Interviewer: What surface does this nanobody cover on its target, the Colossusvirus translation elongation factor EFTs/EF1B dimerisation domain-containing protein?

Target: MSVGRISTYTHSDKITPNKGAAVVKVTCQTDFAAKTDEFIAFADKVAKFSFASLVVAGDISGWKQVIESFPDLEEERQALSKTLKETVTVEDIVILTL

Starting nanobody: QVQLVESGGGLVQAGGTLKLSCAASGSTSGIILMAWYRQAPGKQRELVASINKYDFIIYADSVKGRFTISKDNAENTLYLRMNSLKPEDTAVYYCKAVDQRSSIRESYWGQGTQVTVSS

This is the structural model for those sequences.
Amino acid sequence: MSVGRISTYTHSDKITPNKGAAVVKVTCQTDFAAKTDEFIAFADKVAKFSFASLVVAGDISGWKQVIESFPDLEEERQALSKTLKETVTVEDIVILTL
Amino acid sequence: QVQLVESGGGLVQAGGTLKLSCAASGSTSGIILMAWYRQAPGKQRELVASINKYDFIIYADSVKGRFTISKDNAENTLYLRMNSLKPEDTAVYYCKAVDQRSSIRESYWGQGTQVTVSS
């Protein structure tokens, strides 16, 4: 059993509603931390930026792909871990597109 | 290998407009995302705007409504149109490209172009 948040991002363009989606699992250690505005905002941001990064399944982890595209997000993850005094981990990222 | 060259920076009065360009050359067919970053003295480099190959765009909150990112695929050129410039927009602006080939993902950065906004 893990503690954290499943965040989603659904993308629609001008022609096609719900054209794609990202689902991300972000974990920490306590329910208190998972309920903070800062943790929730980070997890939601990871979903959006994972879609922007066009994460693909494969040998390279989804988070490594995201931070290659947006390295400042790794700094944000580390800063959040420091603020919460917990280990914040981006565990899984899945992208689906039409 | 991708090379990126920024241009269009300069000195402008507050409220003014600039348009930055970033020309990409080399092996550009694998580029999946391009972005503008900026770095002010003494601060960390931060995302300004990004656009991926499916035209999904992200803007930093501090520039929403004032800046517009766009690309010209025929010219392999990324643009940033900056309106309503403020002194706090003063920074070196960097172009970034992310290349994805098979299981390899790599980033390339330009040399940067200085934008200075006077009050």

Designer: A largely helical patch. The binder's CDR2 lies over target F49, F51, A52 and L54, while CDR3 meets the polar target residues Q65, E68 and S69. The structures, and every verdict on whether binding rises, falls or holds, are computed rather than measured.

Interviewer: With that nanobody as our reference, what do the substitutions L33->W and F56->I do?

Designer: Predicted affinity is about unchanged, so the reference stays. Tryptophan keeps target F70, reaches S69 and hydrogen-bonds to the A52 backbone. The smaller isoleucine holds target F51 and A52 but gives up Y9, H11 and K48. Gain and loss may cancel.

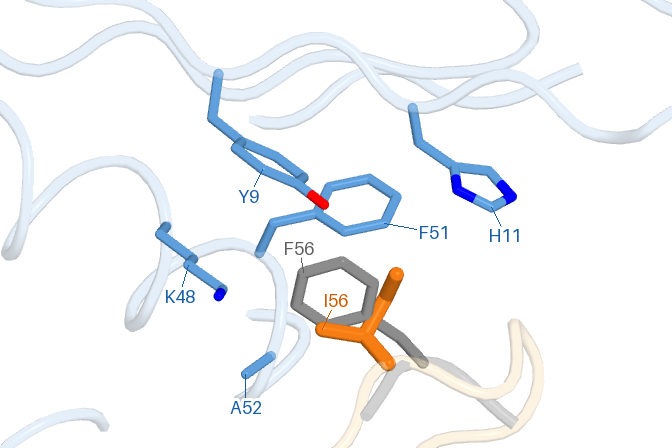
F56->I near target Y9, H11 and F51, with the old side chain gray, the new one orange and target residues blue. Dashes in these pictures mark polar contacts in a single prediction; the description keeps to bonds found in a majority of the models.

Interviewer: How about Y54->W with S107->T?

Designer: This candidate is predicted to bind far worse. The ring at binder position 54 moves from target L54 to F51 and T97. Threonine loses serine's hydrogen bonds to target E68, a plausible cost, though the two effects cannot be separated.

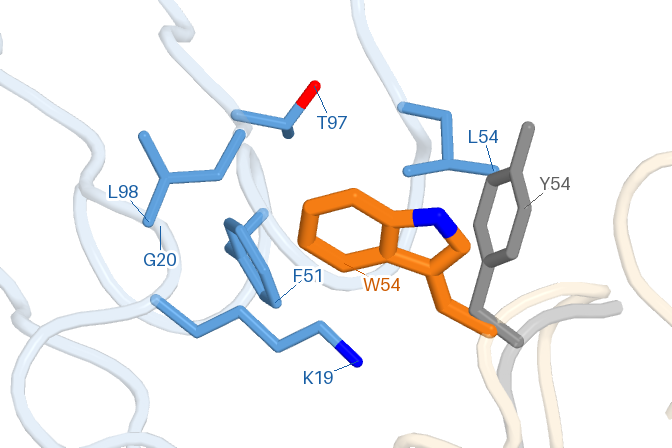
Y54->W among target F51, L54 and T97.

Interviewer: And Y54->H with S102->G?

Designer: Predicted affinity increases, and both substitutions enter the reference. Histidine rests against target L54 as tyrosine does, and neither serine nor glycine at CDR3 position 102 has a lasting contact with the target. The contacts don't explain the gain.

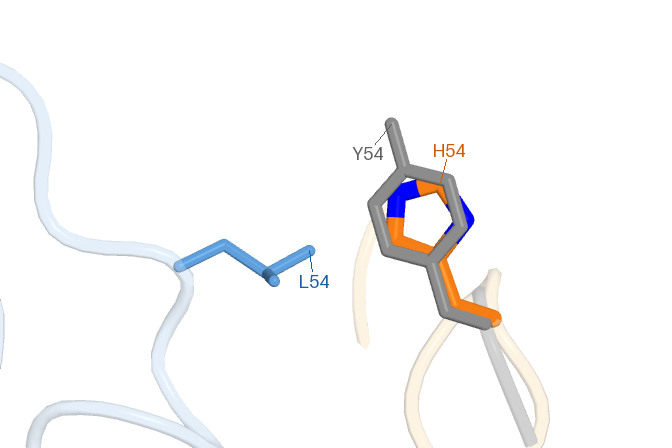
Y54->H beside target L54.

Interviewer: What follows from K53->Y and E106->Y?

Designer: The predicted effect is negative. Binder K53 lies against target L54, which its replacement only grazes. Position 106 hardly meets target E68 either way, but neighboring binder R105 stops packing there. Looser packing may be responsible.

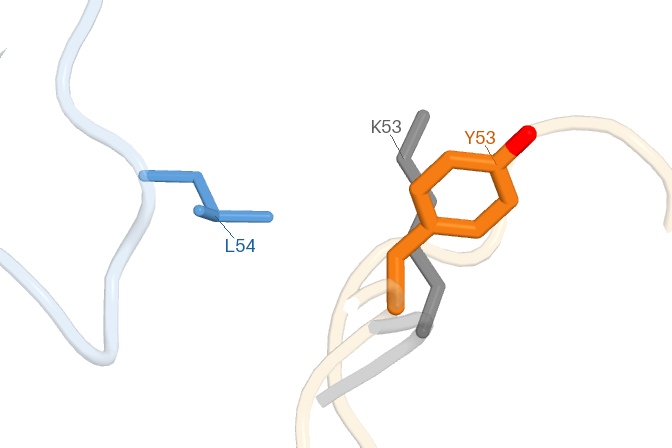
K53->Y beside target L54.

Interviewer: What about R105->S and S107->H in CDR3?

Designer: Predicted affinity decreases. The long arginine hydrogen-bonds to target Q65 and the S53 and L54 backbone, whereas serine scarcely reaches Q65. Histidine trades hydrogen bonds to target E68 for packing against E68 and S69. This polar edge seems to reward hydrogen bonding.

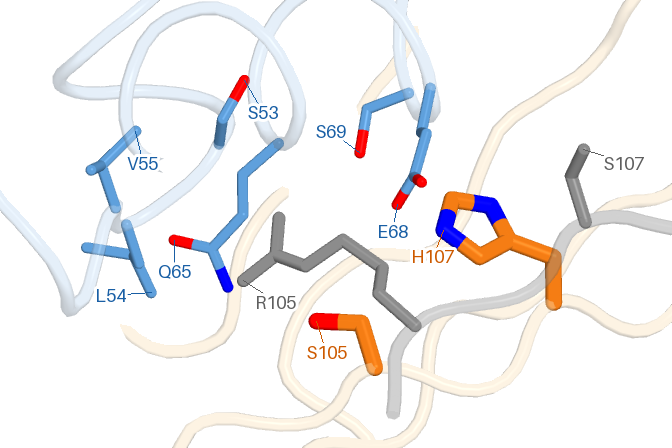
R105->S and S107->H near target Q65, E68 and S69.

Interviewer: Suppose we take I32->E and I58->Q.

Designer: The candidate is predicted to bind far worse, and it cannot be placed reliably on the target. In the reference, binder I58 sits against target K48, F49 and A52, and binder I32 brushes S53 and L54. Polar replacements probably suit these rather greasy surroundings poorly.

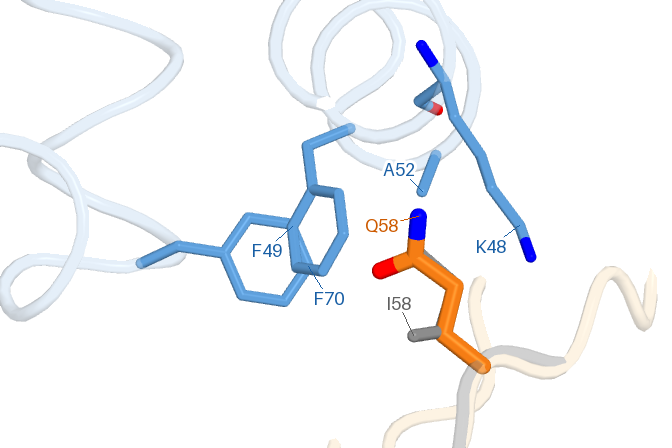
I58->Q, laid onto the reference pose, near target K48, F49 and A52.

Interviewer: F56->P together with K96->R?

Designer: Predicted affinity drops sharply, leaving no trustworthy model of the complex. Proline removes a ring that spans target Y9, H11, K48, F51 and A52, and may distort CDR2. Arginine keeps the charge but might not fit where lysine bonds to the target's E68 and S69 backbone.

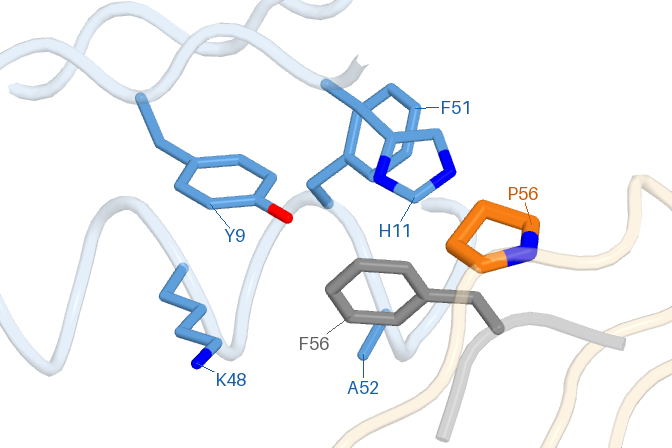
F56->P with target Y9, H11, K48, F51 and A52.

Interviewer: How do S50->M and E106->R fare?

Designer: The predicted effect is strongly negative. Methionine keeps target F70 and adds A52, while arginine loses a marginal touch on target E68. Binder K96 and S107 also lose backbone-mediated bonds with E68, so extra bulk or the reversed charge may unsettle CDR3.

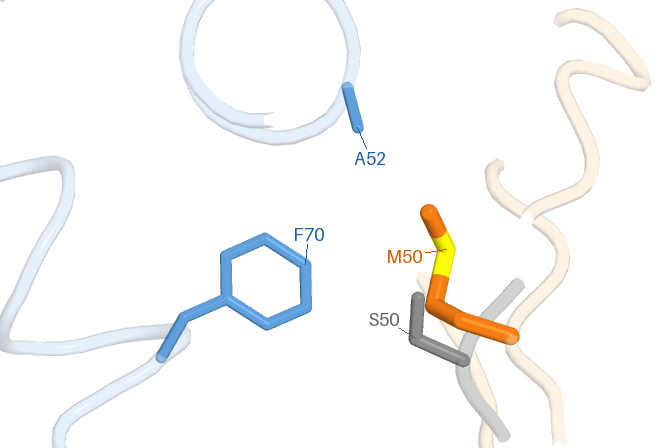
S50->M beside target A52 and F70.

Interviewer: And L33->P with F56->K?

Designer: Binding is predicted to be much worse, with no dependable pose. The reference has leucine against target F70 and phenylalanine in the pocket around target F51. Proline could disturb the binder's backbone, and lysine would bring a charge close to target K48.

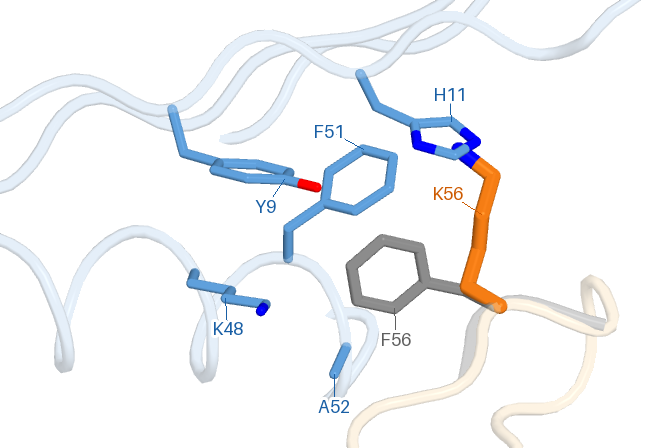
F56->K, laid onto the reference pose, near target Y9, K48 and F51.

Interviewer: What happens with L33->Y and K96->Q?

Designer: Predicted affinity decreases greatly. Tyrosine leaves target F70 for S53 and S69, hydrogen-bonding to the latter. Glutamine keeps none of lysine's bonds to the target's E68 and S69 backbone. Binder N52 and H54 gain hydrogen bonds, apparently too little compensation.

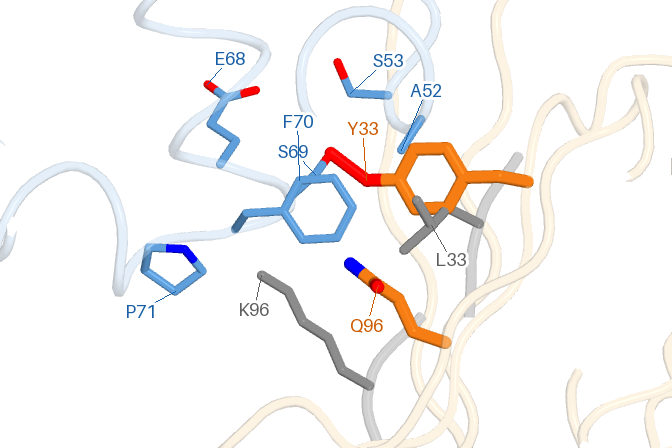
L33->Y and K96->Q near target S53, E68, S69 and F70.

Interviewer: What about H54->F and F56->L in CDR2?

Designer: This candidate is predicted to bind better and becomes the reference. Where histidine meets only target L54, phenylalanine also covers K19, F51 and T97, and its backbone hydrogen-bonds to target H11. Leucine retains all of the old ring's partners at position 56, and binder N52 gains a bond to the target's F51 backbone. The smaller leucine may let its neighbor settle in, but the credit belongs to the pair.

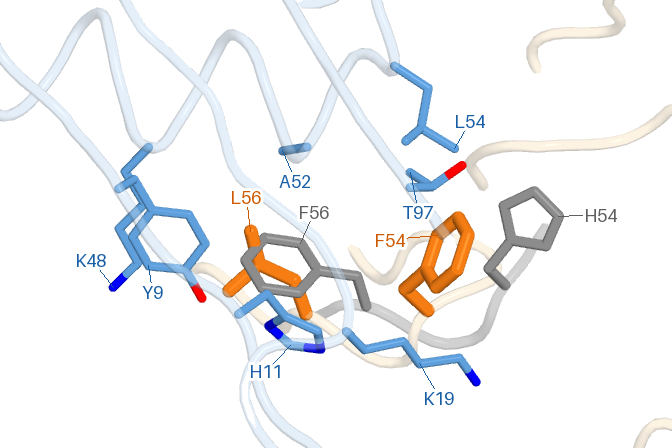
H54->F and F56->L among target Y9, H11, K19, L54 and T97.

Interviewer: From there, L56->F with R101->E?

Designer: The predicted effect is large and negative. Phenylalanine touches the same target residues as leucine, yet binder F54 loses its bond to target H11 and its packing against K19. The two rings may crowd each other. Position 101 has no stable contact either way, but its charge reversal could also matter.

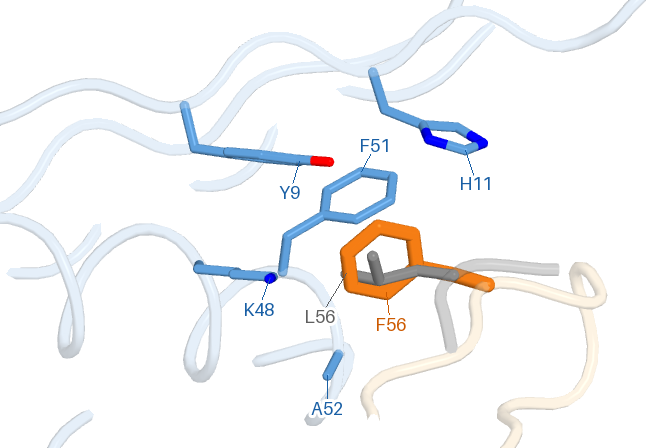
L56->F with target Y9, H11, K48, F51 and A52.

Interviewer: How about L33->T and S107->K?

Designer: Predicted affinity holds about level, and neither is kept. Threonine loses target F70, while lysine replaces serine's hydrogen bond to target E68 with a salt bridge. That charge pairing, or binder I58 newly reaching F70, may offset the loss.

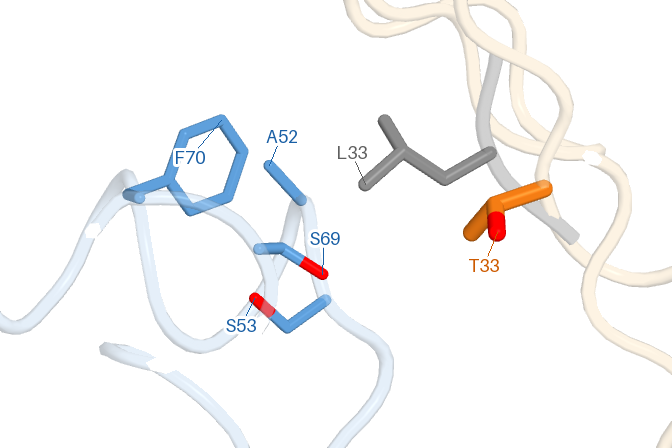
L33->T near target A52, S53 and F70.

Interviewer: And F54->I with R105->V?

Designer: The candidate is predicted to bind worse. Isoleucine keeps target F51 and L54 but loses K19, T97 and the bond to H11. Valine leans on target Q65 and E68, though its side chain cannot supply arginine's hydrogen bonds. Either loss could contribute.

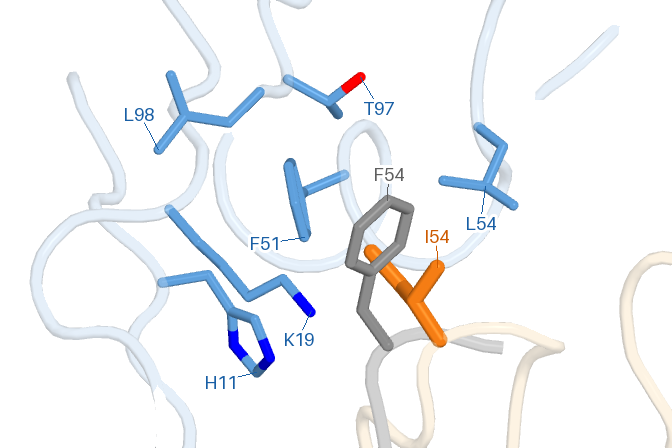
F54->I among target H11, K19, F51, L54 and T97.

Interviewer: What do F54->K and K96->L give?

Designer: A decrease in predicted affinity. The new lysine abandons the ring's site for target V55 and V56. Leucine at 96 touches target S69 but has no amino group to offer the backbone there. Both ends of the interface seem to suffer.

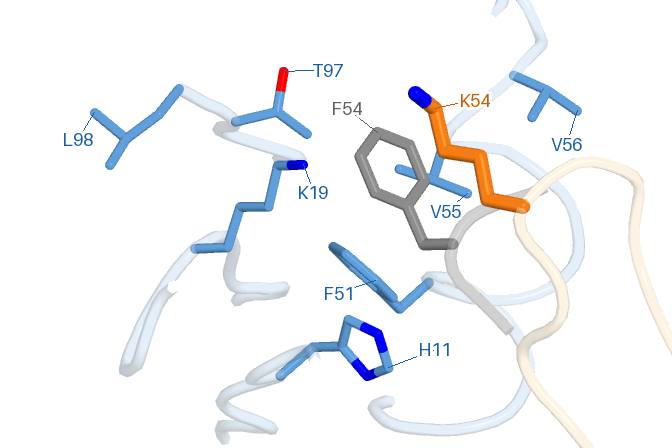
F54->K near target F51, V55, V56 and T97.

Interviewer: Consider N52->D with I58->E.

Designer: Predicted affinity falls steeply, and no credible pose emerges. Asparagine's amide can donate hydrogen bonds to the target's F51 and A52 backbone, which aspartate's side chain cannot. Glutamate would put a charge where isoleucine meets target F49. Either mismatch might be enough.

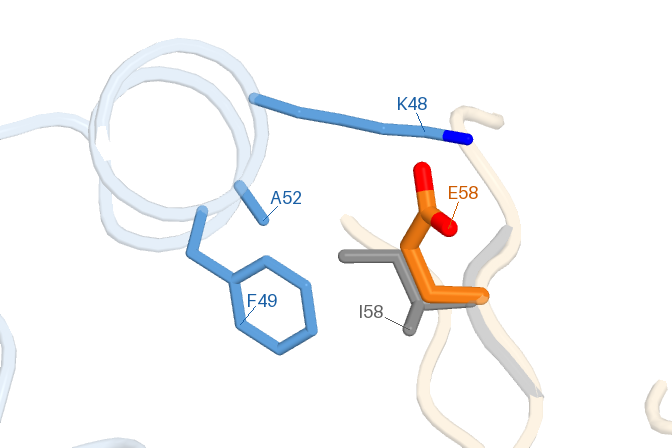
I58->E, laid onto the reference pose, near target K48, F49 and A52.

Interviewer: What about I32->L and R105->K?

Designer: The predicted effect is roughly neutral, so the reference stands. Leucine meets target L54 just as isoleucine does. Lysine preserves bonds to target Q65 and the S53 backbone, exchanging S69 for the L54 backbone. A long, positive donor appears to serve in either form.

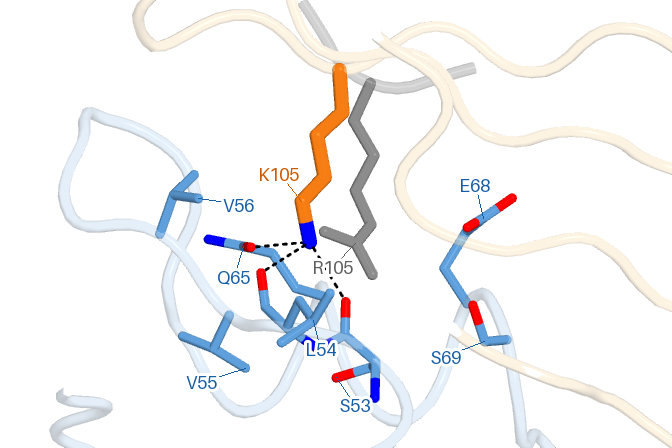
R105->K near target S53, L54, Q65 and S69.

Interviewer: And L33->F with F54->L?

Designer: It is predicted to bind about equally well and isn't carried forward. Phenylalanine at 33 keeps target F70 and adds S69. The new leucine loses target K19 and L54 but retains F51, T97 and the backbone bond to H11, which may be the more important contacts.

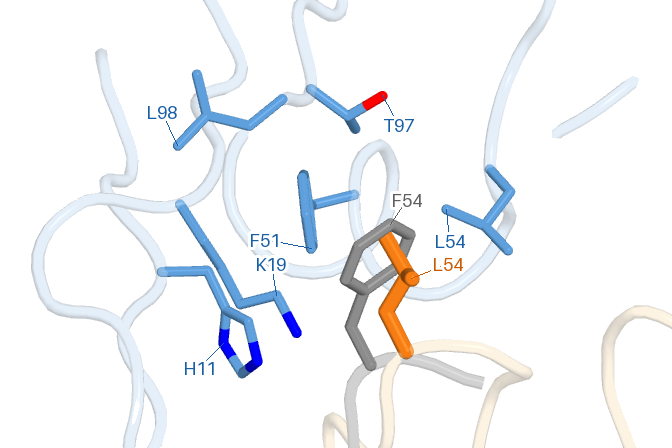
F54->L among target H11, F51 and T97.

Interviewer: What if L33->F comes with N52->R?

Designer: Predicted affinity decreases severely, and the binder's placement is uncertain. Since L33->F is tolerated in the previous pairing, suspicion falls on arginine, probably too long for the spot where asparagine bonds to the target's F51 and A52 backbone.

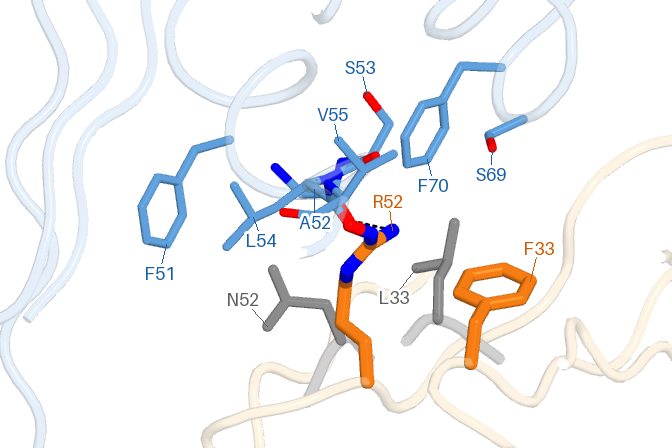
N52->R and L33->F near target F51, A52 and F70.

Interviewer: Which design comes out best overall?

Designer: The one carrying Y54->F, F56->L and S102->G relative to the start. It is predicted to bind far better than the starting nanobody, with a confidently modelled interface.

Final nanobody: QVQLVESGGGLVQAGGTLKLSCAASGSTSGIILMAWYRQAPGKQRELVASINKFDLIIYADSVKGRFTISKDNAENTLYLRMNSLKPEDTAVYYCKAVDQRGSIRESYWGQGTQVTVSS

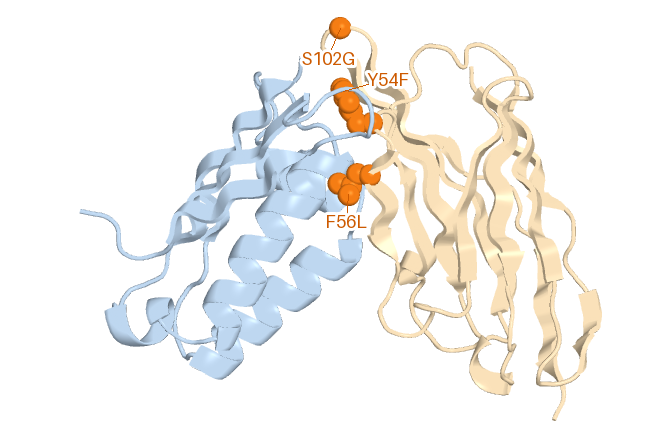
The whole final complex, with the target pale blue, the binder pale orange and side chains that differ from the start as orange spheres.

Interviewer: So what does this target want from a binder?

Designer: The substitutions come in pairs, so individual roles are inferred. The predictions favor a hydrophobic CDR2: phenylalanine or leucine at 54 against target F51 and T97, leucine at 56 in the adjoining pocket, and isoleucine at 58 over target F49. Binder position 33, near target F70, accepts several side chains.

Around that core, they favor hydrogen-bond donors: asparagine at 52 and lysine at 96 for the target's backbone, arginine or lysine at 105 for target Q65, and serine or lysine at 107 for target E68. They disfavor proline at binder positions 33 and 56, charges at 52, 54, 56 and 58, and short side chains at 105.